User: What surface does this minibinder cover on its target, a nuclear transport factor 2 family protein from Myxococcota?

Target: MTAKLPPLLADYFAATNAHDVAAMSAAFSEGATVHDEGRDHHGLTAIRTWMKETIEKYDYQVDPLESSRTGKKAVVLVSLRGTFPGSPITLQYAFTLEGQKISRLEIG

Starting binder: SEEKIKKLKEEVLKLVDEALKLAKEIAEITGGDPFMLMIIEKILNNIRFVRENDLSEEILKIQIKVLERNIEYLKRRLEELESQ

The predicted pose of the binder on its target:
């Protein structure tokens, strides 16, 4: 079952599953931030590096199962499959959306 | 309502405590497996998330479902490790 998502986020998850870093990063604004694995990544250059490194490390696929939006925040329950033990694991993707772009993503 | 949100936040923190206990036990059994240490960090981020954001009841319910699935995953991992 796949969550109903606004086109921006649906495109982001599709690009993620294609491991298409250019398409993934197109969803983010120039000054966007990503928080993942205890680190903040500021700006598109750092975010693309994070994308490439995590894809190489885990070879992951994402399945957005549920979502809810309040104002600029969209929170998505994601099932993530990858090369880690006991895959899949459930993660929370918390997006802040501004001007038809992702301005912040926190993965937890 | 404000009371409903307070109760949901209390439930999040309760689930964080349960998830942390399981993740720490697995990390101890595995000698500090880097993936499990990363999971601990993600679970701890839930505490920051509920404190720093204006969250709706609907968003908190998703967070609770994520934590419940995390606990289920951690219980499975613990069972697998103990059966080896």
């Amino acid at each position: 079952m796949t969550a109903k998502l606004p086109p921006l986020l649906a495109d982001y998850f599709a690009a993620t599953n294609a491991h298409d870093v250019a398409a993934m990063s197109a969803a983010f604004s120039e000054g966007a931030t990503v928080h993942d694995e205890g680190r903040d990544h500021h700006g598109l250059t750092a975010i693309r590096t994070w994308m490439k490194e995590t894809i190489e490390k885990y070879d992951y696929q994402v399945d957005p199962l549920e979502s809810s939006r309040t104002g600029k925040k969209a929170v998505v329950l994601v099932s993530l499959r990858g090369t880690f033990p006991g895959s899949p694991i459930t993660l929370q993707y918390a997006f802040t959306l501004e001007g038809q772009k992702i301005s912040r993503l926190e993965i937890g | 309502s404000e009371e409903k949100i307070k109760k949901l936040k209390e439930e999040v923190l309760k689930l964080v405590d349960e998830a942390l206990k399981l993740a720490k036990e697995i990390a101890e059994i595995t000698g500090g497996d880097p993936f499990m240490l990363m999971i601990i960090e993600k679970i701890l981020n839930n505490i920051r998330f509920v404190r720093e954001n204006d969250l709706s009841e609907e968003i908190l319910k998703i967070q609770i479902k994520v934590l419940e699935r995390n606990i289920e995953y951690l219980k499975r991992r613990l069972e697998e490790l103990e059966s080896q």

Expert: Its second and third helices lie across the target's strands and neighboring loops. All structures and binding outcomes here are computational estimates, not measurements.

User: Can a variant with L to K at position 44 and Y to A at position 73 out-bind the start? L44 has no stable target contact, while Y73 hydrogen-bonds to target P85's backbone and rests against G86 and I89.

Expert: No, it is predicted to fall far short. Neither new residue holds onto the target, and the missing ring is a likely cause, though the changes come together.

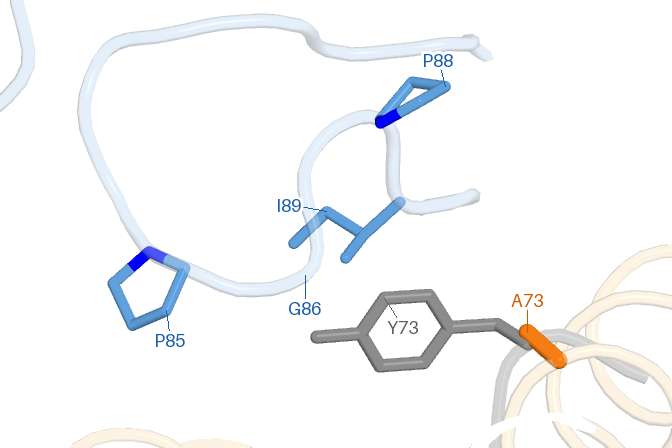
Y to A at position 73, with the old side chain gray, the new one orange, and target P85, G86, P88 and I89 blue. Throughout, dashed lines are the polar contacts of just the one model drawn; the text goes by what most predictions agree on, which may be fewer bonds.

User: What happens to binding with F to N at position 35, whose ring meets target Y58 and F84?

Expert: It likely goes down sharply. Asparagine only grazes target P85, suggesting that this aromatic patch needs a large nonpolar partner.

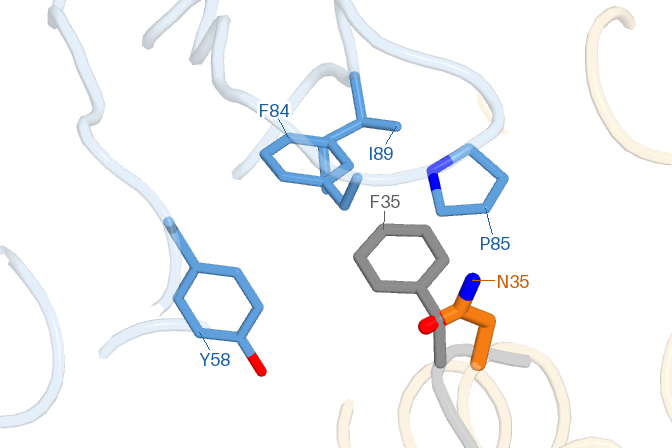
F to N at position 35, with target Y58, F84 and P85.

User: Does M to I at position 38, which lies against target E37, enhance binding?

Expert: Yes, it enhances predicted binding and becomes the incumbent, the design to build on and beat. Isoleucine still meets E37, and binder E41 gains a hydrogen bond to target G38's backbone. The shorter side chain may let the helix settle better.

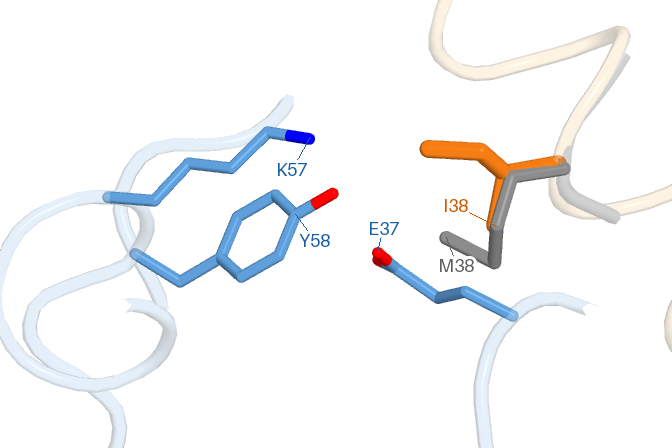
M to I at position 38, with target E37, K57 and Y58.

User: Can S to N at position 56 with I to M at position 62 out-bind the incumbent? S56 hydrogen-bonds to target T70, and I62 touches target E66, S67, V75 and L77.

Expert: No, it falls far short in the predictions. Methionine reaches further along the strands, but asparagine loses the T70 bond. Either change could be responsible.

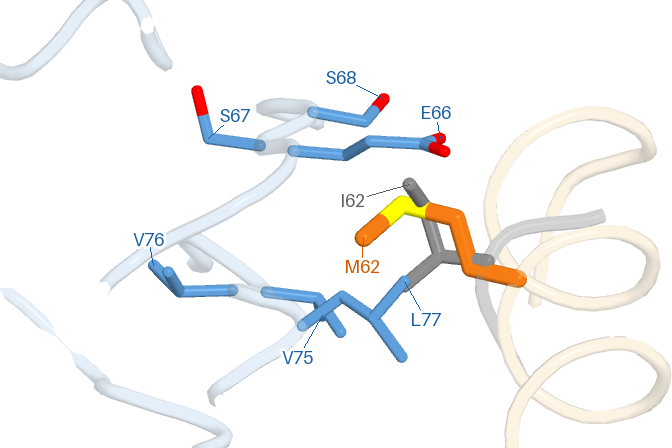
I to M at position 62, with target S67, V75 and L77.

User: What happens with E to R at position 41 and I to M at position 59? E41 bonds to target G38's backbone, and I59 touches target V75.

Expert: Binding likely stays put, so neither is kept. Arginine loses the bond, while methionine spreads to target S68, R69, T70 and K73, so loss and gain may cancel.

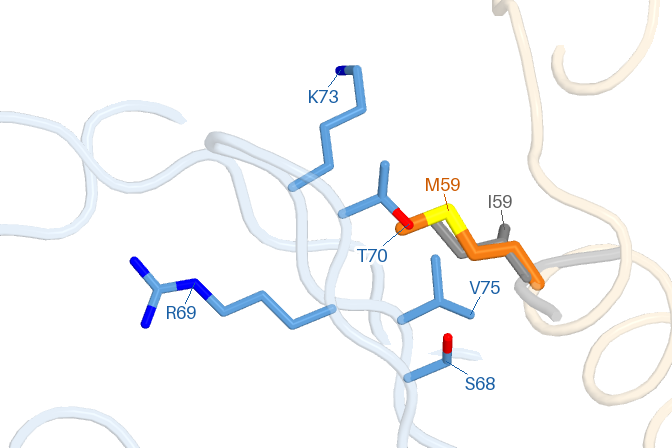
I to M at position 59, with target S68, T70, K73 and V75.

User: Does Y to A at position 73 alone enhance binding? The tyrosine still contacts target P85, G86 and I89.

Expert: No, it greatly reduces predicted binding. Alanine makes no lasting contact, which points to the tyrosine as an anchor on this loop.

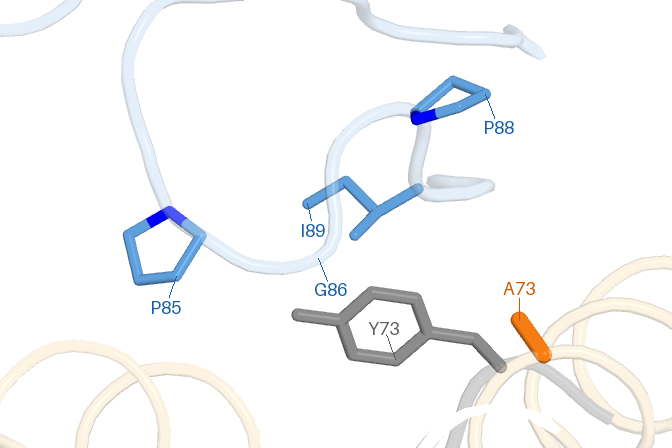
Y to A at position 73, with target P85, G86 and I89.

User: Can Q to F at position 63 with Y to W at position 73 out-bind the incumbent? Q63 touches target Q92, and Y73 holds that same loop.

Expert: Yes, it is predicted to, and both changes carry forward. Phenylalanine adds target V75, while tryptophan hydrogen-bonds to the backbone of target G86 and P88 and still covers I89. Either ring, or both, may improve the fit.

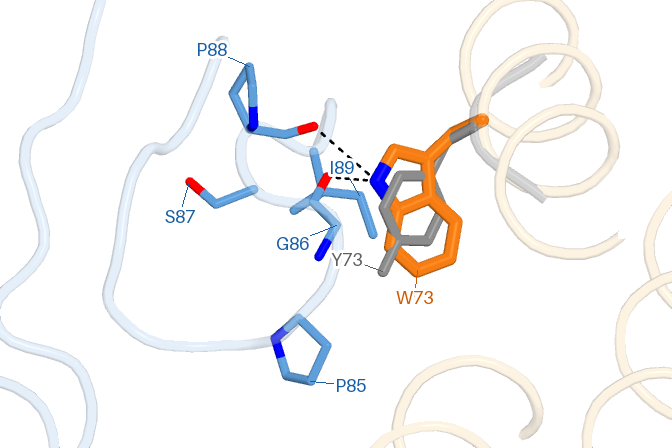
Y to W at position 73, with target G86, P88 and I89.

User: What happens with I to M at position 62 and R to I at position 69? I62 sits on target S67, S68, V75 and L77, and binder R69 on target L77 and T90.

Expert: Binding likely drops steeply. Methionine keeps those partners, but I69 loses L77, and binder N70 loses its bond to T90's backbone. Both variants with M62 fare badly, hinting that branched isoleucine fits better, though neither isolates it.

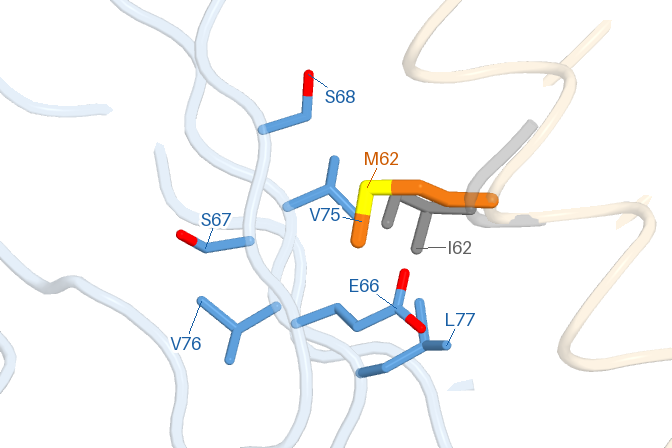
I to M at position 62, with target S67, S68, V75 and L77.

User: Does I to A at position 38, beside target E37, enhance binding?

Expert: No, predicted binding is essentially unaltered, so isoleucine stays. Alanine also touches E37, so little bulk seems necessary here.

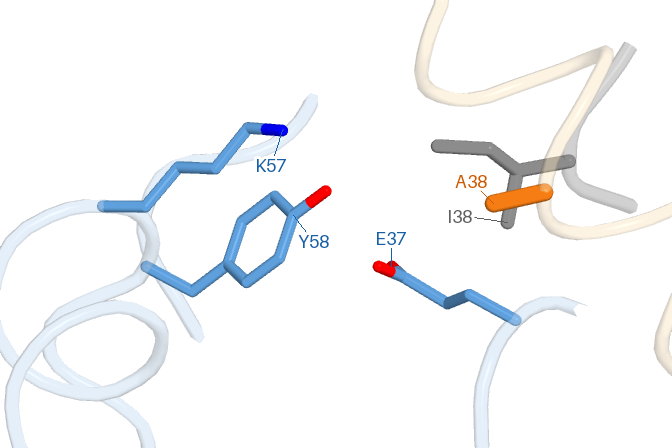
I to A at position 38, with target E37, K57 and Y58.

User: Can N to F at position 53 with E to H at position 58 out-bind the incumbent? N53 hydrogen-bonds to target K73, and E58 brushes target S68.

Expert: No, the prediction is a tie. Phenylalanine trades the bond for packing against K73, and histidine remains at the fringe, suggesting tolerant positions.

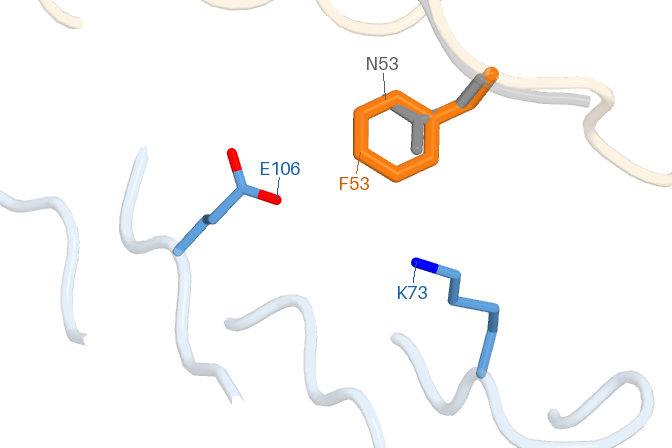
N to F at position 53, with target K73 and E106.

User: What happens with I to F at position 38 and K to F at position 65? I38 touches target E37, and K65 forms a salt bridge with target E66.

Expert: Binding likely goes down a long way. F38 still meets E37, while F65 shifts to target L77. The lost charge pair, crowding at position 38, or both could explain it.

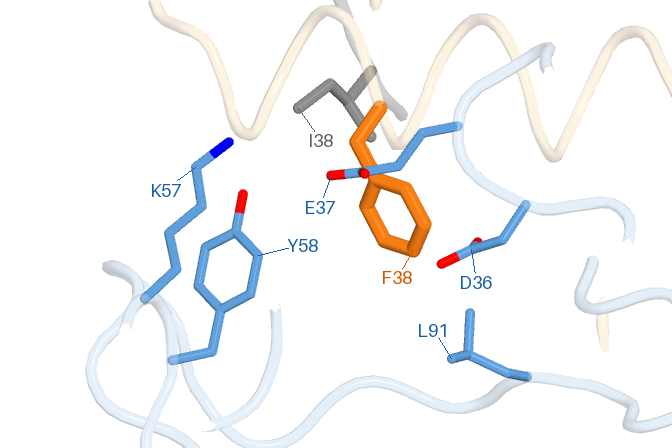
I to F at position 38, with target D36, E37 and Y58.

User: Does I to T at position 38 with N to L at position 45 enhance binding? I38 rests on target E37, and N45 skims target H35.

Expert: No, modelled binding is about the same. Threonine keeps E37 and leucine leans on H35, but binder N53 loses its bond to target K73, perhaps offsetting any gain.

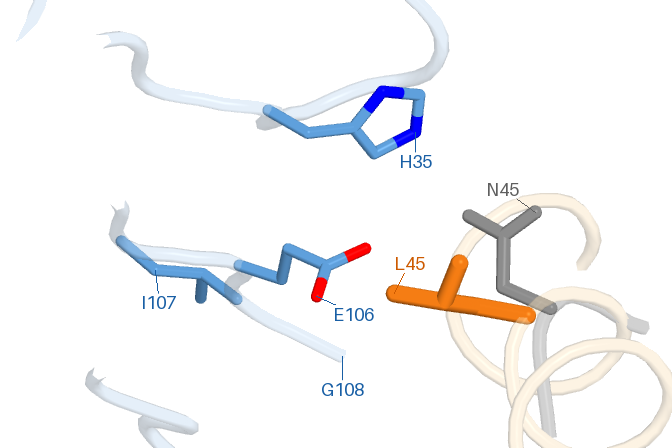
N to L at position 45, with target H35, I107 and G108.

User: Can N to I at position 46, which hydrogen-bonds to target Q92, out-bind the incumbent?

Expert: No, it is expected to tie. Isoleucine lies against Q92, and that packing may make up for the bond.

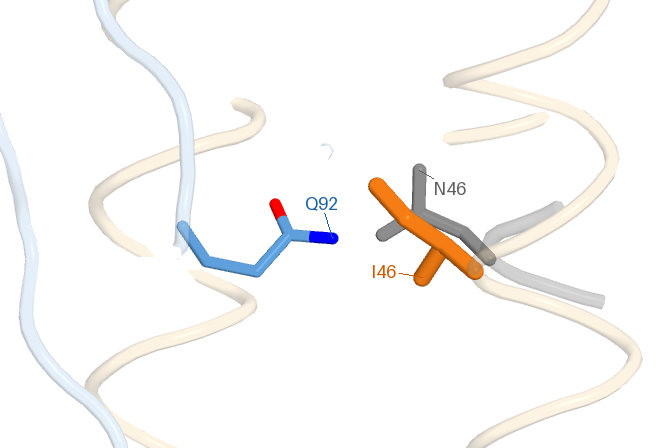
N to I at position 46, with target Q92.

User: What happens with K to R at position 42 and W to A at position 73? K42 pairs with target D36 and touches L91 and G108, while W73 holds target G86, P88 and I89.

Expert: Binding likely falls sharply. Arginine preserves lysine's contacts, but alanine lets go of the loop, and binder I39 loses I89. Given alanine's earlier effect there, the missing ring is the probable cause.

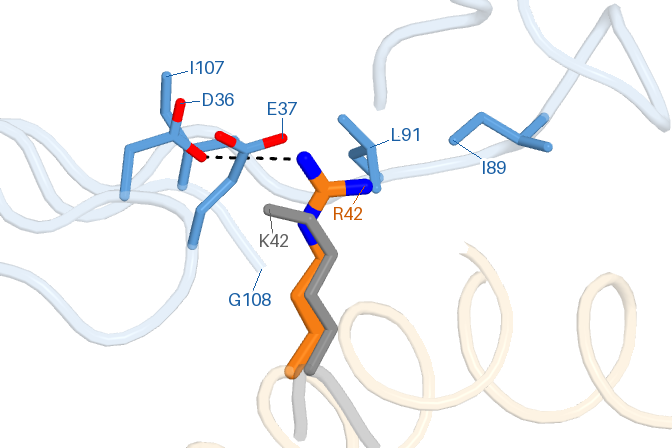
K to R at position 42, with target D36, L91 and G108.

User: Does F to A at position 49 with N to L at position 70 enhance binding? F49 touches target A94 and E106, and N70 bonds to target T90's backbone.

Expert: No, computed binding is about level. Alanine loses contact, and leucine moves onto target I89. Either the old contacts matter little or leucine compensates.

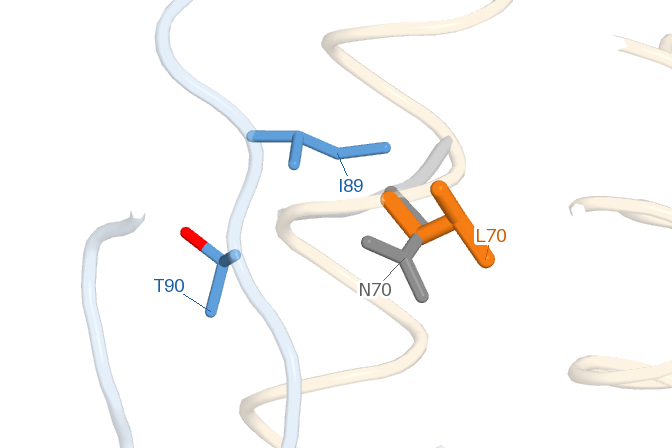
N to L at position 70, with target I89 and T90.

User: Can E to T at position 58 with R to Q at position 77 out-bind the incumbent? E58 only brushes target S68, as R77 does target P85 and G86.

Expert: No, it likely ties. Threonine gains a hydrogen bond to S68, and glutamine grazes G86. A bond at the rim may add little because water competes for it.

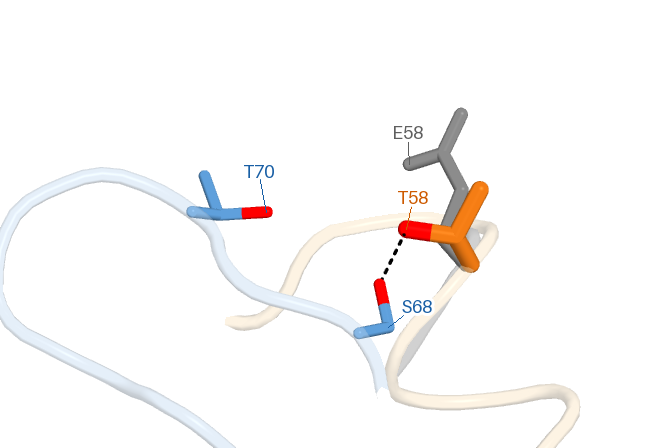
E to T at position 58, with target S68 and T70.

User: What happens with V to G at position 16 and N to V at position 45? V16, in the first helix, has no stable target contact, and N45 skims target H35.

Expert: Binding likely goes up, making this variant the incumbent. G16 stays off the interface, V45 lightly touches target H35, Q92, I107 and G108, and binder N46 gains a bond to G108's backbone. A subtle repositioning may help, but neither change can take sole credit.

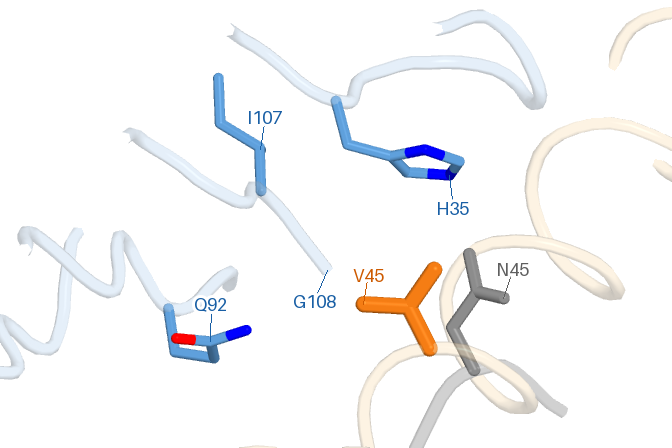
N to V at position 45, with target H35, Q92, I107 and G108.

User: Does F to W at position 63 with W to F at position 73 enhance binding? F63 meets target V75 and Q92, and W73 bonds to the backbone of target G86 and P88.

Expert: No, it greatly reduces predicted binding, and the binder's placement is too uncertain to read contacts. Phenylalanine's ring cannot donate a hydrogen bond and tryptophan might crowd position 63, but both reasons are conjecture.

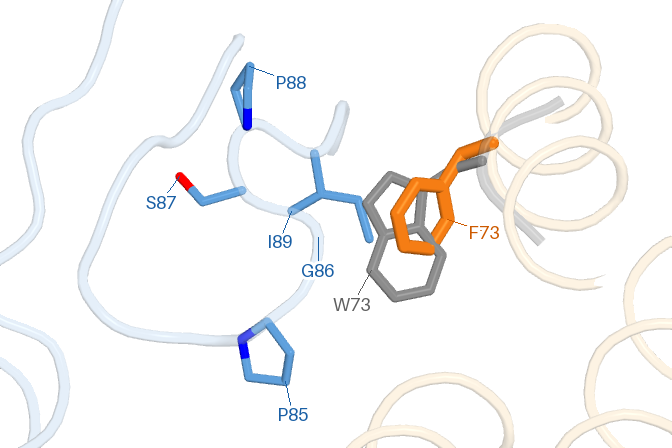
W to F at position 73, with target G86, P88 and I89.

User: Can E to P at position 41 out-bind the incumbent? E41 now hydrogen-bonds to target H35 and G38's backbone.

Expert: No, it is predicted to fall short. Proline loses both bonds, and binder F35 loses target Y58, perhaps because proline distorts the second helix.

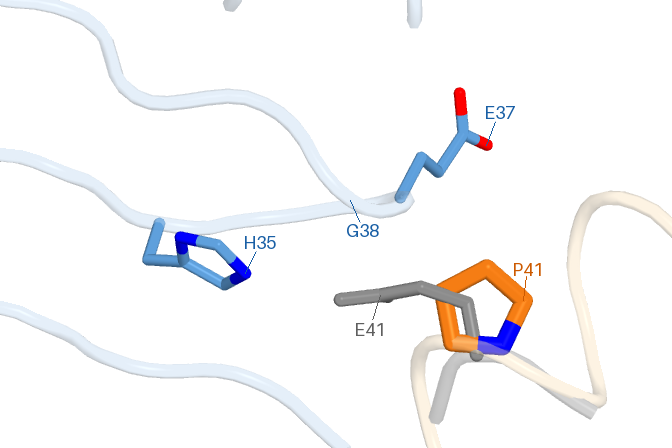
E to P at position 41, with target H35, E37 and G38.

User: Which design comes out best?

Expert: It carries V to G at position 16, M to I at position 38, N to V at position 45, Q to F at position 63 and Y to W at position 73. It is predicted to bind far better than the start, with a confidently modelled interface.

Final binder: SEEKIKKLKEEVLKLGDEALKLAKEIAEITGGDPFMLIIIEKILVNIRFVRENDLSEEILKIFIKVLERNIEWLKRRLEELESQ

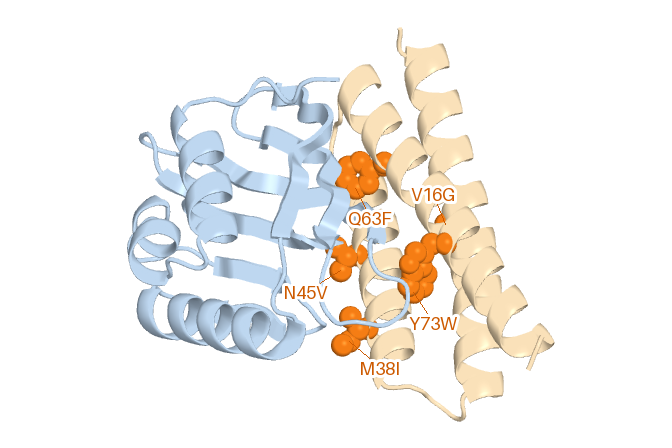
The final complex, with the target pale blue, the binder pale orange, and side chains that differ from the start as orange spheres.

User: What does this target want from a binder?

Expert: The predictions favor two aromatic anchors: phenylalanine at position 35 against target Y58 and F84, and a hydrogen-bonding ring at position 73 on the loop around target G86. Tryptophan there, together with phenylalanine at position 63, does best.

With less direct support, they favor positive side chains at positions 42 and 65 facing target D36 and E66, and isoleucine at position 62 over target V75 and L77. Position 38 suits a compact residue, and valine at position 45 helps in combination with glycine at position 16. Positions 46, 49, 53, 58, 70 and 77 appear more tolerant.

They disfavor stripping either anchor of its ring and putting proline at position 41, and they cast doubt on methionine at position 62, despite its wider reach.